# Variants of a minibinder against YhhX

The target was the bacterial putative oxidoreductase YhhX.

Target sequence: MLTIAYIGNGKSANRYHLPFSLKLKDKIKVKTIYSRTKTTAWKRIEGVHYTTDINDIYNDPEIQLVVVSTPSSLHFQIGKAVLEHGKNALIEKPFTETYQEAKELFDLAKSKGLLVQCYQNRRYNSDF

Starting binder: MEEEFAKLLNKAAASGDVDKFNRVYDEIARKLREMAKSEEEMDDALLRVIIRAVELFAEEKKNQ

Backbone model:
């Protein structure tokens, strides 16, 4: 069982990641969803903790993987913070804005014995 | 095959080599797209590989 949290509660999280995670309940537990501001735009999922306090993710030792589902301009700084707090990171496409940022994230993950992975969703071809 | 792709992806990520990671990632995605019958099936297959990669990585850390 892989316990995961989301940083981001927008369209990508609610339309693509969460439906997939619900298909895999025997492998994945979605514990916490963080968003910068409270929203009622999306249906809340039973058993999931919704928060505007990022430390609910960083300070929770059960959370093994953090999915970074924010605007892409924030991917590097949030991905870096996730790794710095000892969590594996899965970052939505585009991974980072620059090659050097990508290198820095991979180097940081390696130095801490953590994993950083990219999620490349081809849904631009299938969206709308 | 999901497990095999997951191991390849983890090895590439662990190398710290961005170009190698990109090449391995793109090749896995290409092979999954060749087998997929729909965009949804492609997306599901890719996510399954990534989740499996994280599972394998986490399991290896527990066994240290």
């Amino acid at each position: 069982m892989l316990t995961i949290a989301y940083i981001g509660n927008g369209k990508s999280a609610n339309r693509y990641h969460l439906p997939f995670s619900l298909k895999l309940k025997d492998k994945i537990k979605v514990k916490t969803i963080y968003s910068r501001t409270k929203t009622t735009a999306w249906k809340r999922i039973e058993g999931v903790h919704y928060t505007t306090d990022i430390n609910d993710i960083y300070n929770d030792p059960e959370i093994q993987l953090v999915v970074v589902s924010t605007p892409s301009s924030l991917h590097f700084q949030i991905g870096k913070a996730v790794l710095e707090h000892g969590k594996n990171a899965l970052i939505e496409k585009p991974f980072t804005e620059t090659y050097q940022e990508a290198k820095e994230l991979f180097d940081l993950a390696k130095s801490k014995g953590l994993l950083v992975q990219c999620y490349q969703n081809r849904r631009y071809n299938s969206d709308f | 095959m999901e497990e095999e792709f997951a191991k390849l992806l983890n090895k590439a990520a662990a190398s710290g080599d961005v170009d190698k990671f990109n090449r391995v990632y793109d090749e896995i995605a290409r092979k999954l797209r060749e087998m997929a019958k729909s965009e949804e099936e492609m997306d599901d297959a890719l996510l399954r590989v990534i989740i499996r990669a994280v599972e394998l990585f986490a399991e290896e850390k527990k066994n240290q």

All structures were predicted, and the binding outcomes were computed from them rather than measured.

## 1. A53->K + A58->R

Following A53->K + A58->R, predicted binding was much weaker, and the starting design remained the current lead. In binder helix 3, A53 had grazed target L115 and Q117, and A58 target Q64. Long, charged side chains may have crowded these sites, but the variant had no reliable pose to show this.

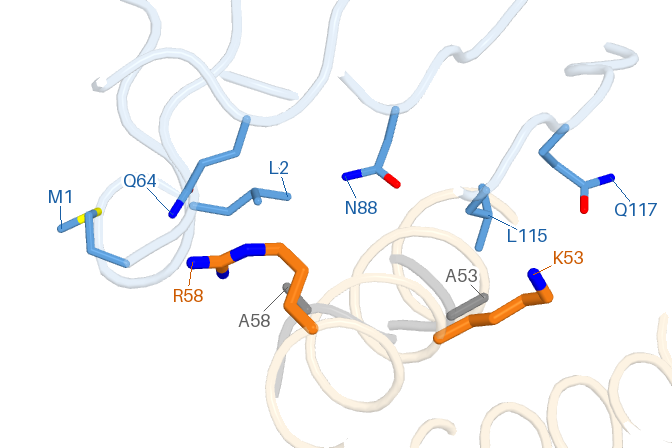
A53->K + A58->R near target Q64, L115 and Q117, with old side chains gray, new ones orange and target residues blue. Each close-up shows one of several predicted models, with close polar atoms joined by dashes; the discussion ignores those that don't recur across predictions.

## 2. G16->I + I51->Y

The variant with G16->I + I51->Y was predicted to bind more loosely than the current lead and was dropped. The binder's loop position 16 lost its faint contact with target F106 and D107. In helix 3, Y51 extended from target I28 to L2 and L65 and hydrogen-bonded to S21. However, the binder shifted, losing contacts with target Y99, A102 and Q117, perhaps to accommodate the ring.

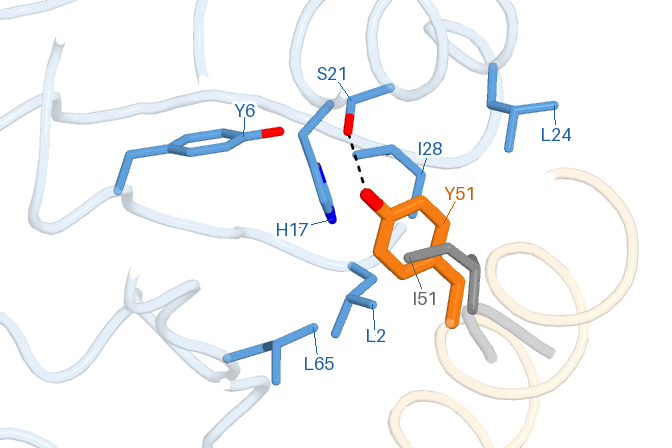
I51->Y among target L2, S21, I28 and L65.

## 3. N10->Y + G16->E

For predicted binding, N10->Y + G16->E was severely detrimental, and the pair was discarded. N10, in binder helix 1, had touched target L115 and hydrogen-bonded to Q117. No dependable pose emerged. Repulsion from target D107 or loss of glycine's flexibility in the loop may have contributed, as may the bulkier tyrosine.

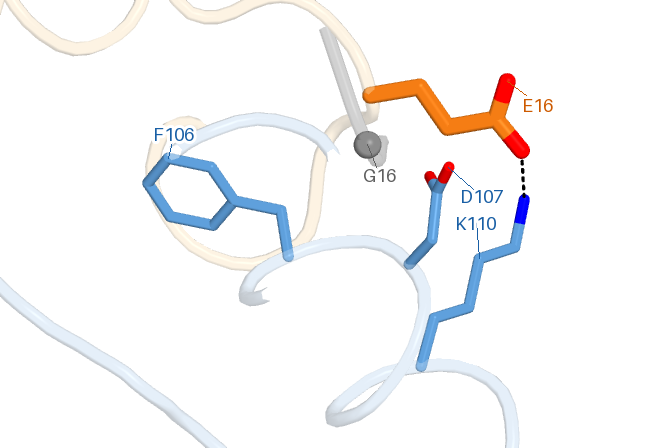
G16->E near target F106, D107 and K110.

## 4. L47->M + I51->N

After L47->M + I51->N, modelled binding weakened, so neither was kept. In helix 3, M47 preserved leucine's contacts with target F20 and Y119. N51 exchanged packing against target I28 for contact with F20 and a hydrogen bond to H17, while both salt bridges to target K23 disappeared. A polar amide was plausibly a poor match for this largely nonpolar surface.

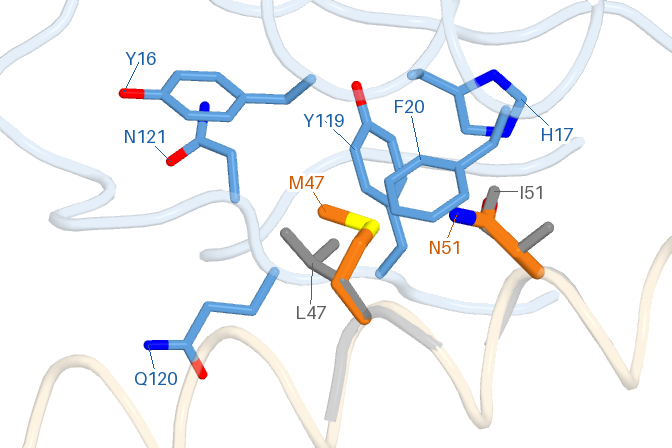
L47->M + I51->N near target H17, F20 and Y119, with the old binder overlaid on the new pose.

## 5. Y25->V + E55->Y

Y25->V + E55->Y gave a far looser predicted binder and was rejected. Y25, in binder helix 2, had rested on target C118 and hydrogen-bonded to the Q120 backbone, a bond valine's side chain cannot make. E55, in helix 3, had lightly touched target K27. The variant could not be placed confidently, leaving the cause unresolved.

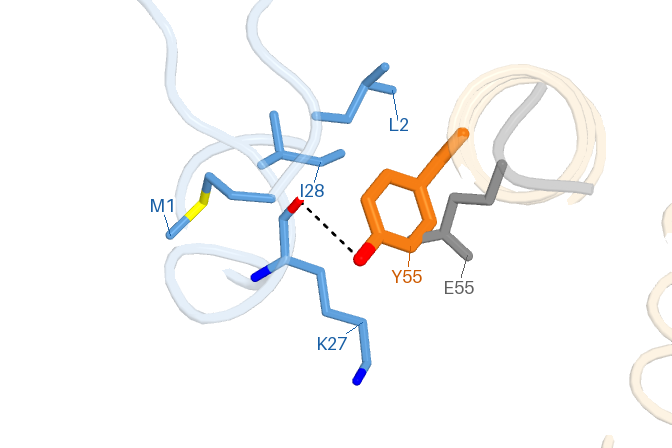
E55->Y near target L2, K27 and I28.

## 6. A13->V + F57->A

The computed effect of A13->V + F57->A on binding was strongly unfavorable, and the current lead stood. A13, in helix 1, had brushed target F106 and L115 to Q117, while F57, in helix 3, had covered target G113 to L115. Crowding by valine or removal of the ring could have been responsible, but no trustworthy pose was obtained.

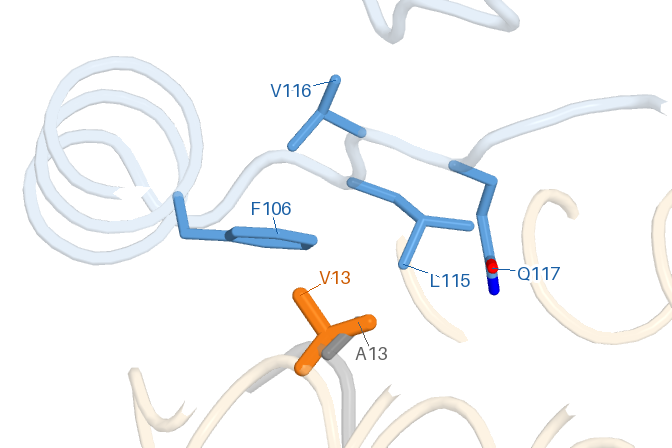
A13->V beside target F106, L115, V116 and Q117.

## 7. F21->Y + L47->M

Following F21->Y + L47->M, predicted binding was stronger, and this variant became the current lead. In helix 2, Y21 retained phenylalanine's packing against target F106, Q117 and C118 and added hydrogen bonds to Q117 and the C118 backbone. M47 additionally reached target H17. The new hydroxyl offered a plausible explanation, although neither replacement was tested alone.

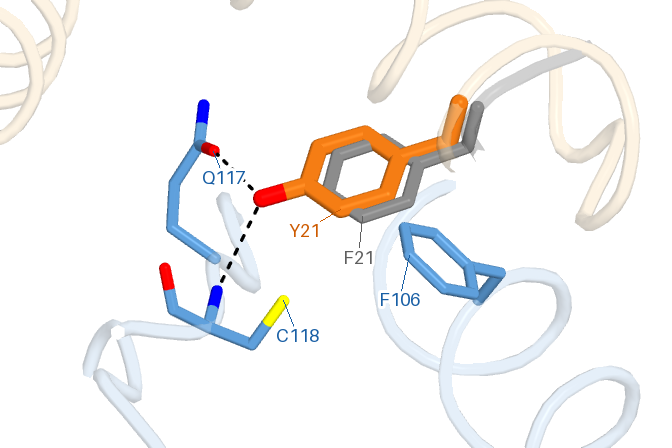
F21->Y against target F106, Q117 and C118.

## 8. V18->Y + V54->T

The binder carrying V18->Y + V54->T was predicted to bind more tightly and took over as the current lead. In helix 2, Y18 kept valine's contacts with target Y99, A102, K103 and F106 and also reached F95, suggesting room for an aromatic ring. In helix 3, T54 left target L115 but stayed against L2 and L65. It hydrogen-bonded to target Q117, which lost its bonds to binder N10 and Y21. Threonine, shaped like valine but bearing a hydroxyl, seemed suited to this mixed surface.

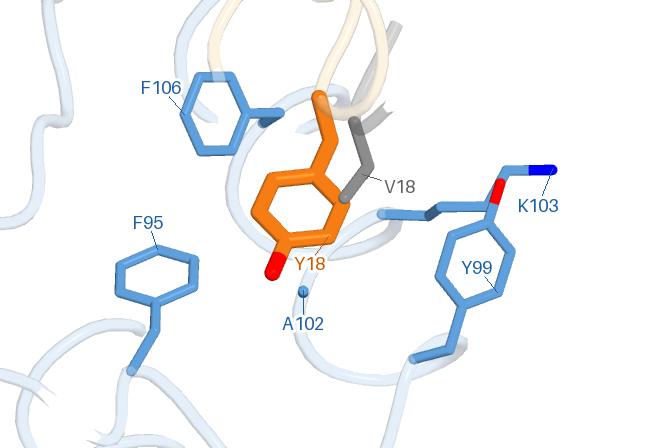
V18->Y among target F95, Y99, A102, K103 and F106.

## 9. E55->Y + K61->Y

For modelled binding, E55->Y + K61->Y was highly detrimental, and both were discarded. These helix 3 tyrosines touched target K27 and G113, respectively, but replaced a salt bridge to the former and a hydrogen bond to the latter's backbone. Binder D44 also lost its salt bridge to target K23. E55->Y had now appeared in two poor variants, suggesting, without establishing, that it was unfavorable.

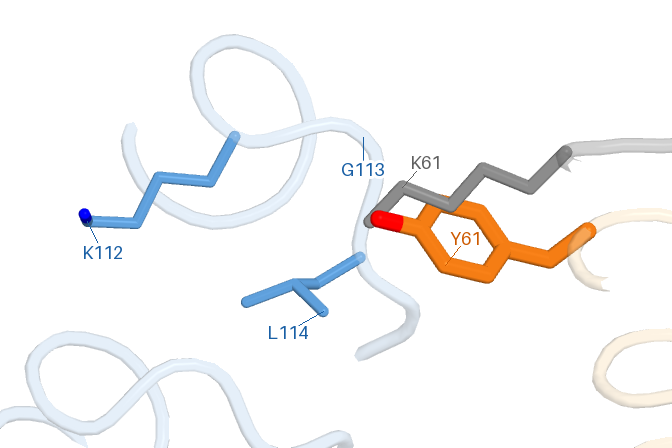
K61->Y beside target K112, G113 and L114.

## 10. Y25->K + E40->D

With Y25->K + E40->D, predicted binding stayed about the same, and the current lead was retained. Binder position 25 gave up packing on target Y119 and the hydrogen bond to the Q120 backbone, keeping only a glancing contact with C118. D40, in helix 3, formed a salt bridge with target R123, which may have compensated.

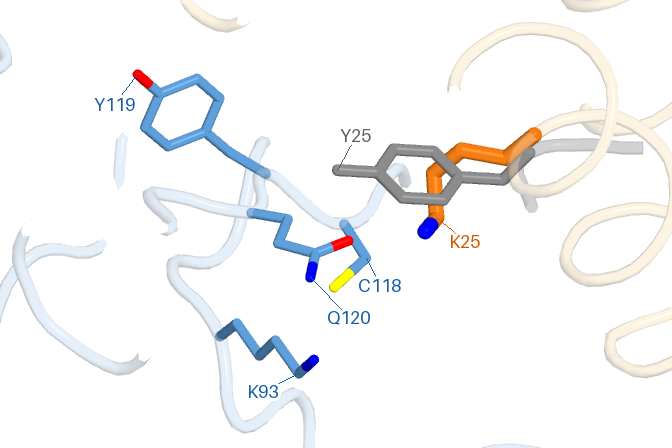
Y25->K near target K93, C118, Y119 and Q120.

## 11. Y21->D + E40->R

Y21->D + E40->R produced a much looser predicted binder and was rejected. Binder D21 still touched target F106 but lost the packing against Q117 and the hydrogen bond to the C118 backbone. Binder R40 brought a positive charge close to target K23, and I50 and T54 lost their bonds to target Q117. Both ring removal and repulsion probably contributed.

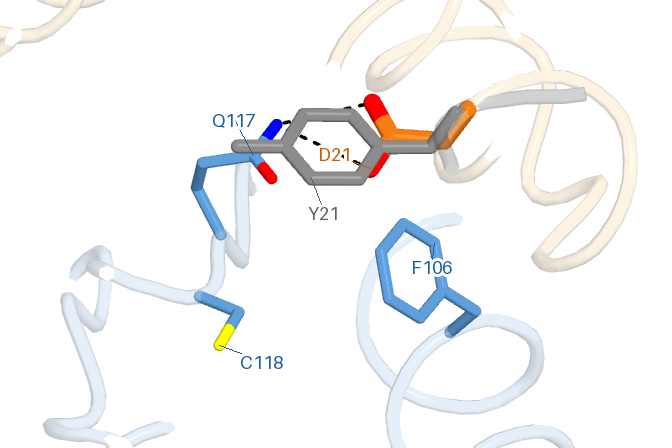
Y21->D beside target F106, Q117 and C118.

## 12. R33->L + D44->L

For predicted binding, R33->L + D44->L was roughly neutral and was not adopted. In helix 2, R33 had lacked a stable contact, and L33 only grazed target R122. In helix 3, L44 traded a salt bridge with target K23 for packing against F20, K23 and L24, so nonpolar contact apparently could substitute for charge pairing there.

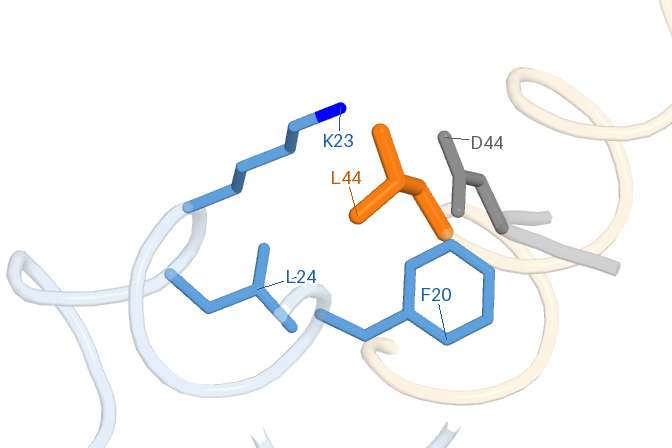
D44->L against target F20, K23 and L24.

## 13. T54->F + K61->D

Following T54->F + K61->D, computed binding was essentially unchanged, as was the current lead. Binder F54 lost the hydrogen bond to target Q117 and contact with L2, but spread across L65, N88 to L90, L115 and Q117. Binder D61 lost the bond to the target G113 backbone. Broader packing may have balanced these losses.

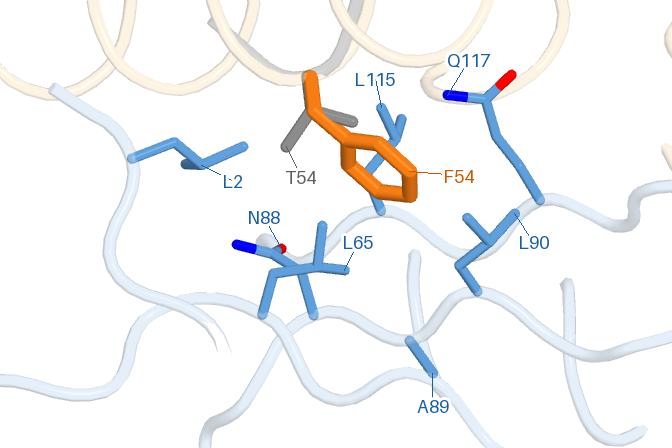
T54->F among target L65, N88, L90, L115 and Q117.

## 14. K20->R + A58->L

The variant with K20->R + A58->L was a tighter predicted binder and became the current lead. Position 20, in binder helix 2, made no lasting target contact before or after. L58 packed against target Q64, which alanine had not held, and binder D43 gained contact with target R122. Leucine's reach was the more direct explanation, although its contribution was not isolated.

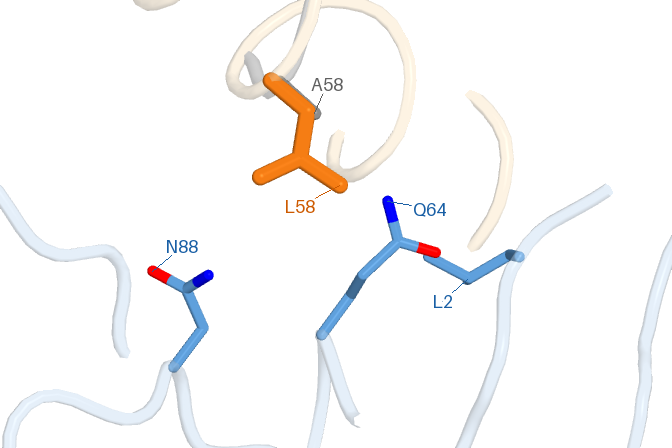
A58->L near target L2, Q64 and N88.

## 15. N22->E + I51->M

The predicted effect of N22->E + I51->M on binding was negligible, and neither was kept. In helix 2, E22 just reached target K93 and C118, whereas asparagine had made no persistent contact. Binder M51 stayed against target F20 and I28 and exchanged L2 for L65, consistent with one aliphatic side chain standing in for another.

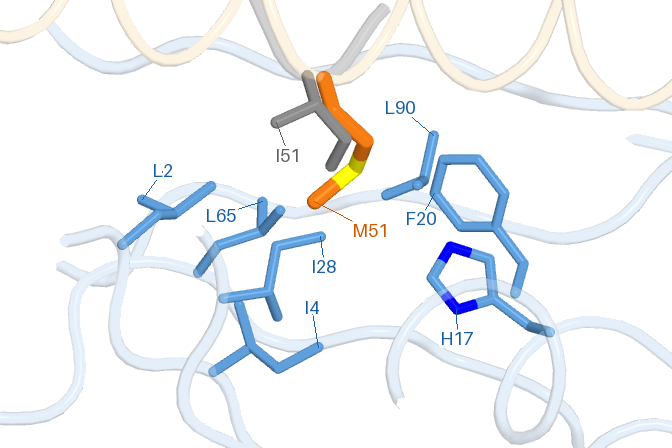
I51->M among target L2, F20, I28 and L65.

## 16. N22->E + F57->H

After N22->E + F57->H, modelled binding remained comparable, and the current lead stayed. Binder E22 now formed a salt bridge with target K93. Binder H57 preserved packing against target L114 and L115 and hydrogen-bonded to the G113 backbone. These polar gains brought no evident benefit, perhaps because they displaced bonds to water.

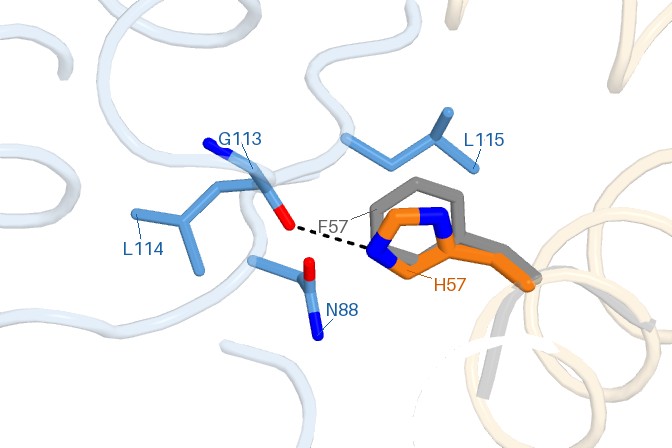
F57->H beside target G113, L114 and L115.

## 17. I51->M + F57->H

The binder with I51->M + F57->H was predicted to bind about as tightly as the current lead and was not adopted. Binder M51 touched target H17, F20, I28 and L65, and H57 repeated its earlier contacts. Binder E55 lost its salt bridge to target K27, as in variant 15, so that bridge appeared dispensable.

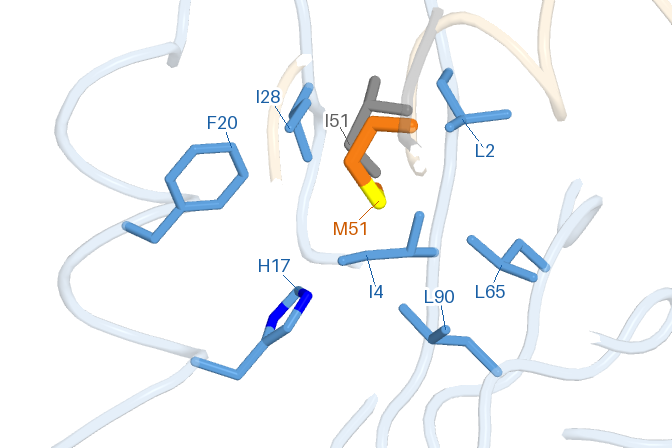
I51->M among target H17, F20, I28 and L65.

## Final design and target preferences

Variant 14 was the best overall, carrying V18->Y + K20->R + F21->Y + L47->M + V54->T + A58->L. Its interface was modelled with confidence, and its predicted binding was far stronger than that of the starting design.

Final binder: MEEEFAKLLNKAAASGDYDRYNRVYDEIARKLREMAKSEEEMDDALMRVIIRATELFLEEKKNQ

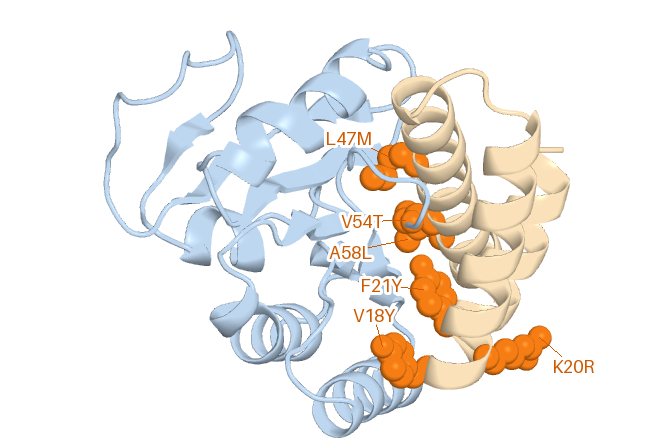
The final complex, with the target pale blue, the binder pale orange and side chains differing from the start shown as orange spheres.

The predictions favored an interface carried by binder helices 2 and 3. Helix 2 was best served by tyrosines at 18 and 21, packing around target F106, with Y21 also bonding to the C118 backbone. Helix 3 favored aliphatic side chains at 47, 50 and 51 against target F20, I28, L90 and Y119, threonine or phenylalanine at 54 near target Q117, a ring at 57 against target L115, and leucine at 58 beside target Q64. An acidic residue at binder 40 suited target K23 and R123, while 44 accepted aspartate or leucine.

The predictions argued against aspartate at binder 21, arginine at 40, tyrosine or asparagine at 51, tyrosine at 55, alanine at 57, long basic side chains at 53 and 58, and replacing G16. Because every replacement was tested with a partner, these individual preferences remained inferences.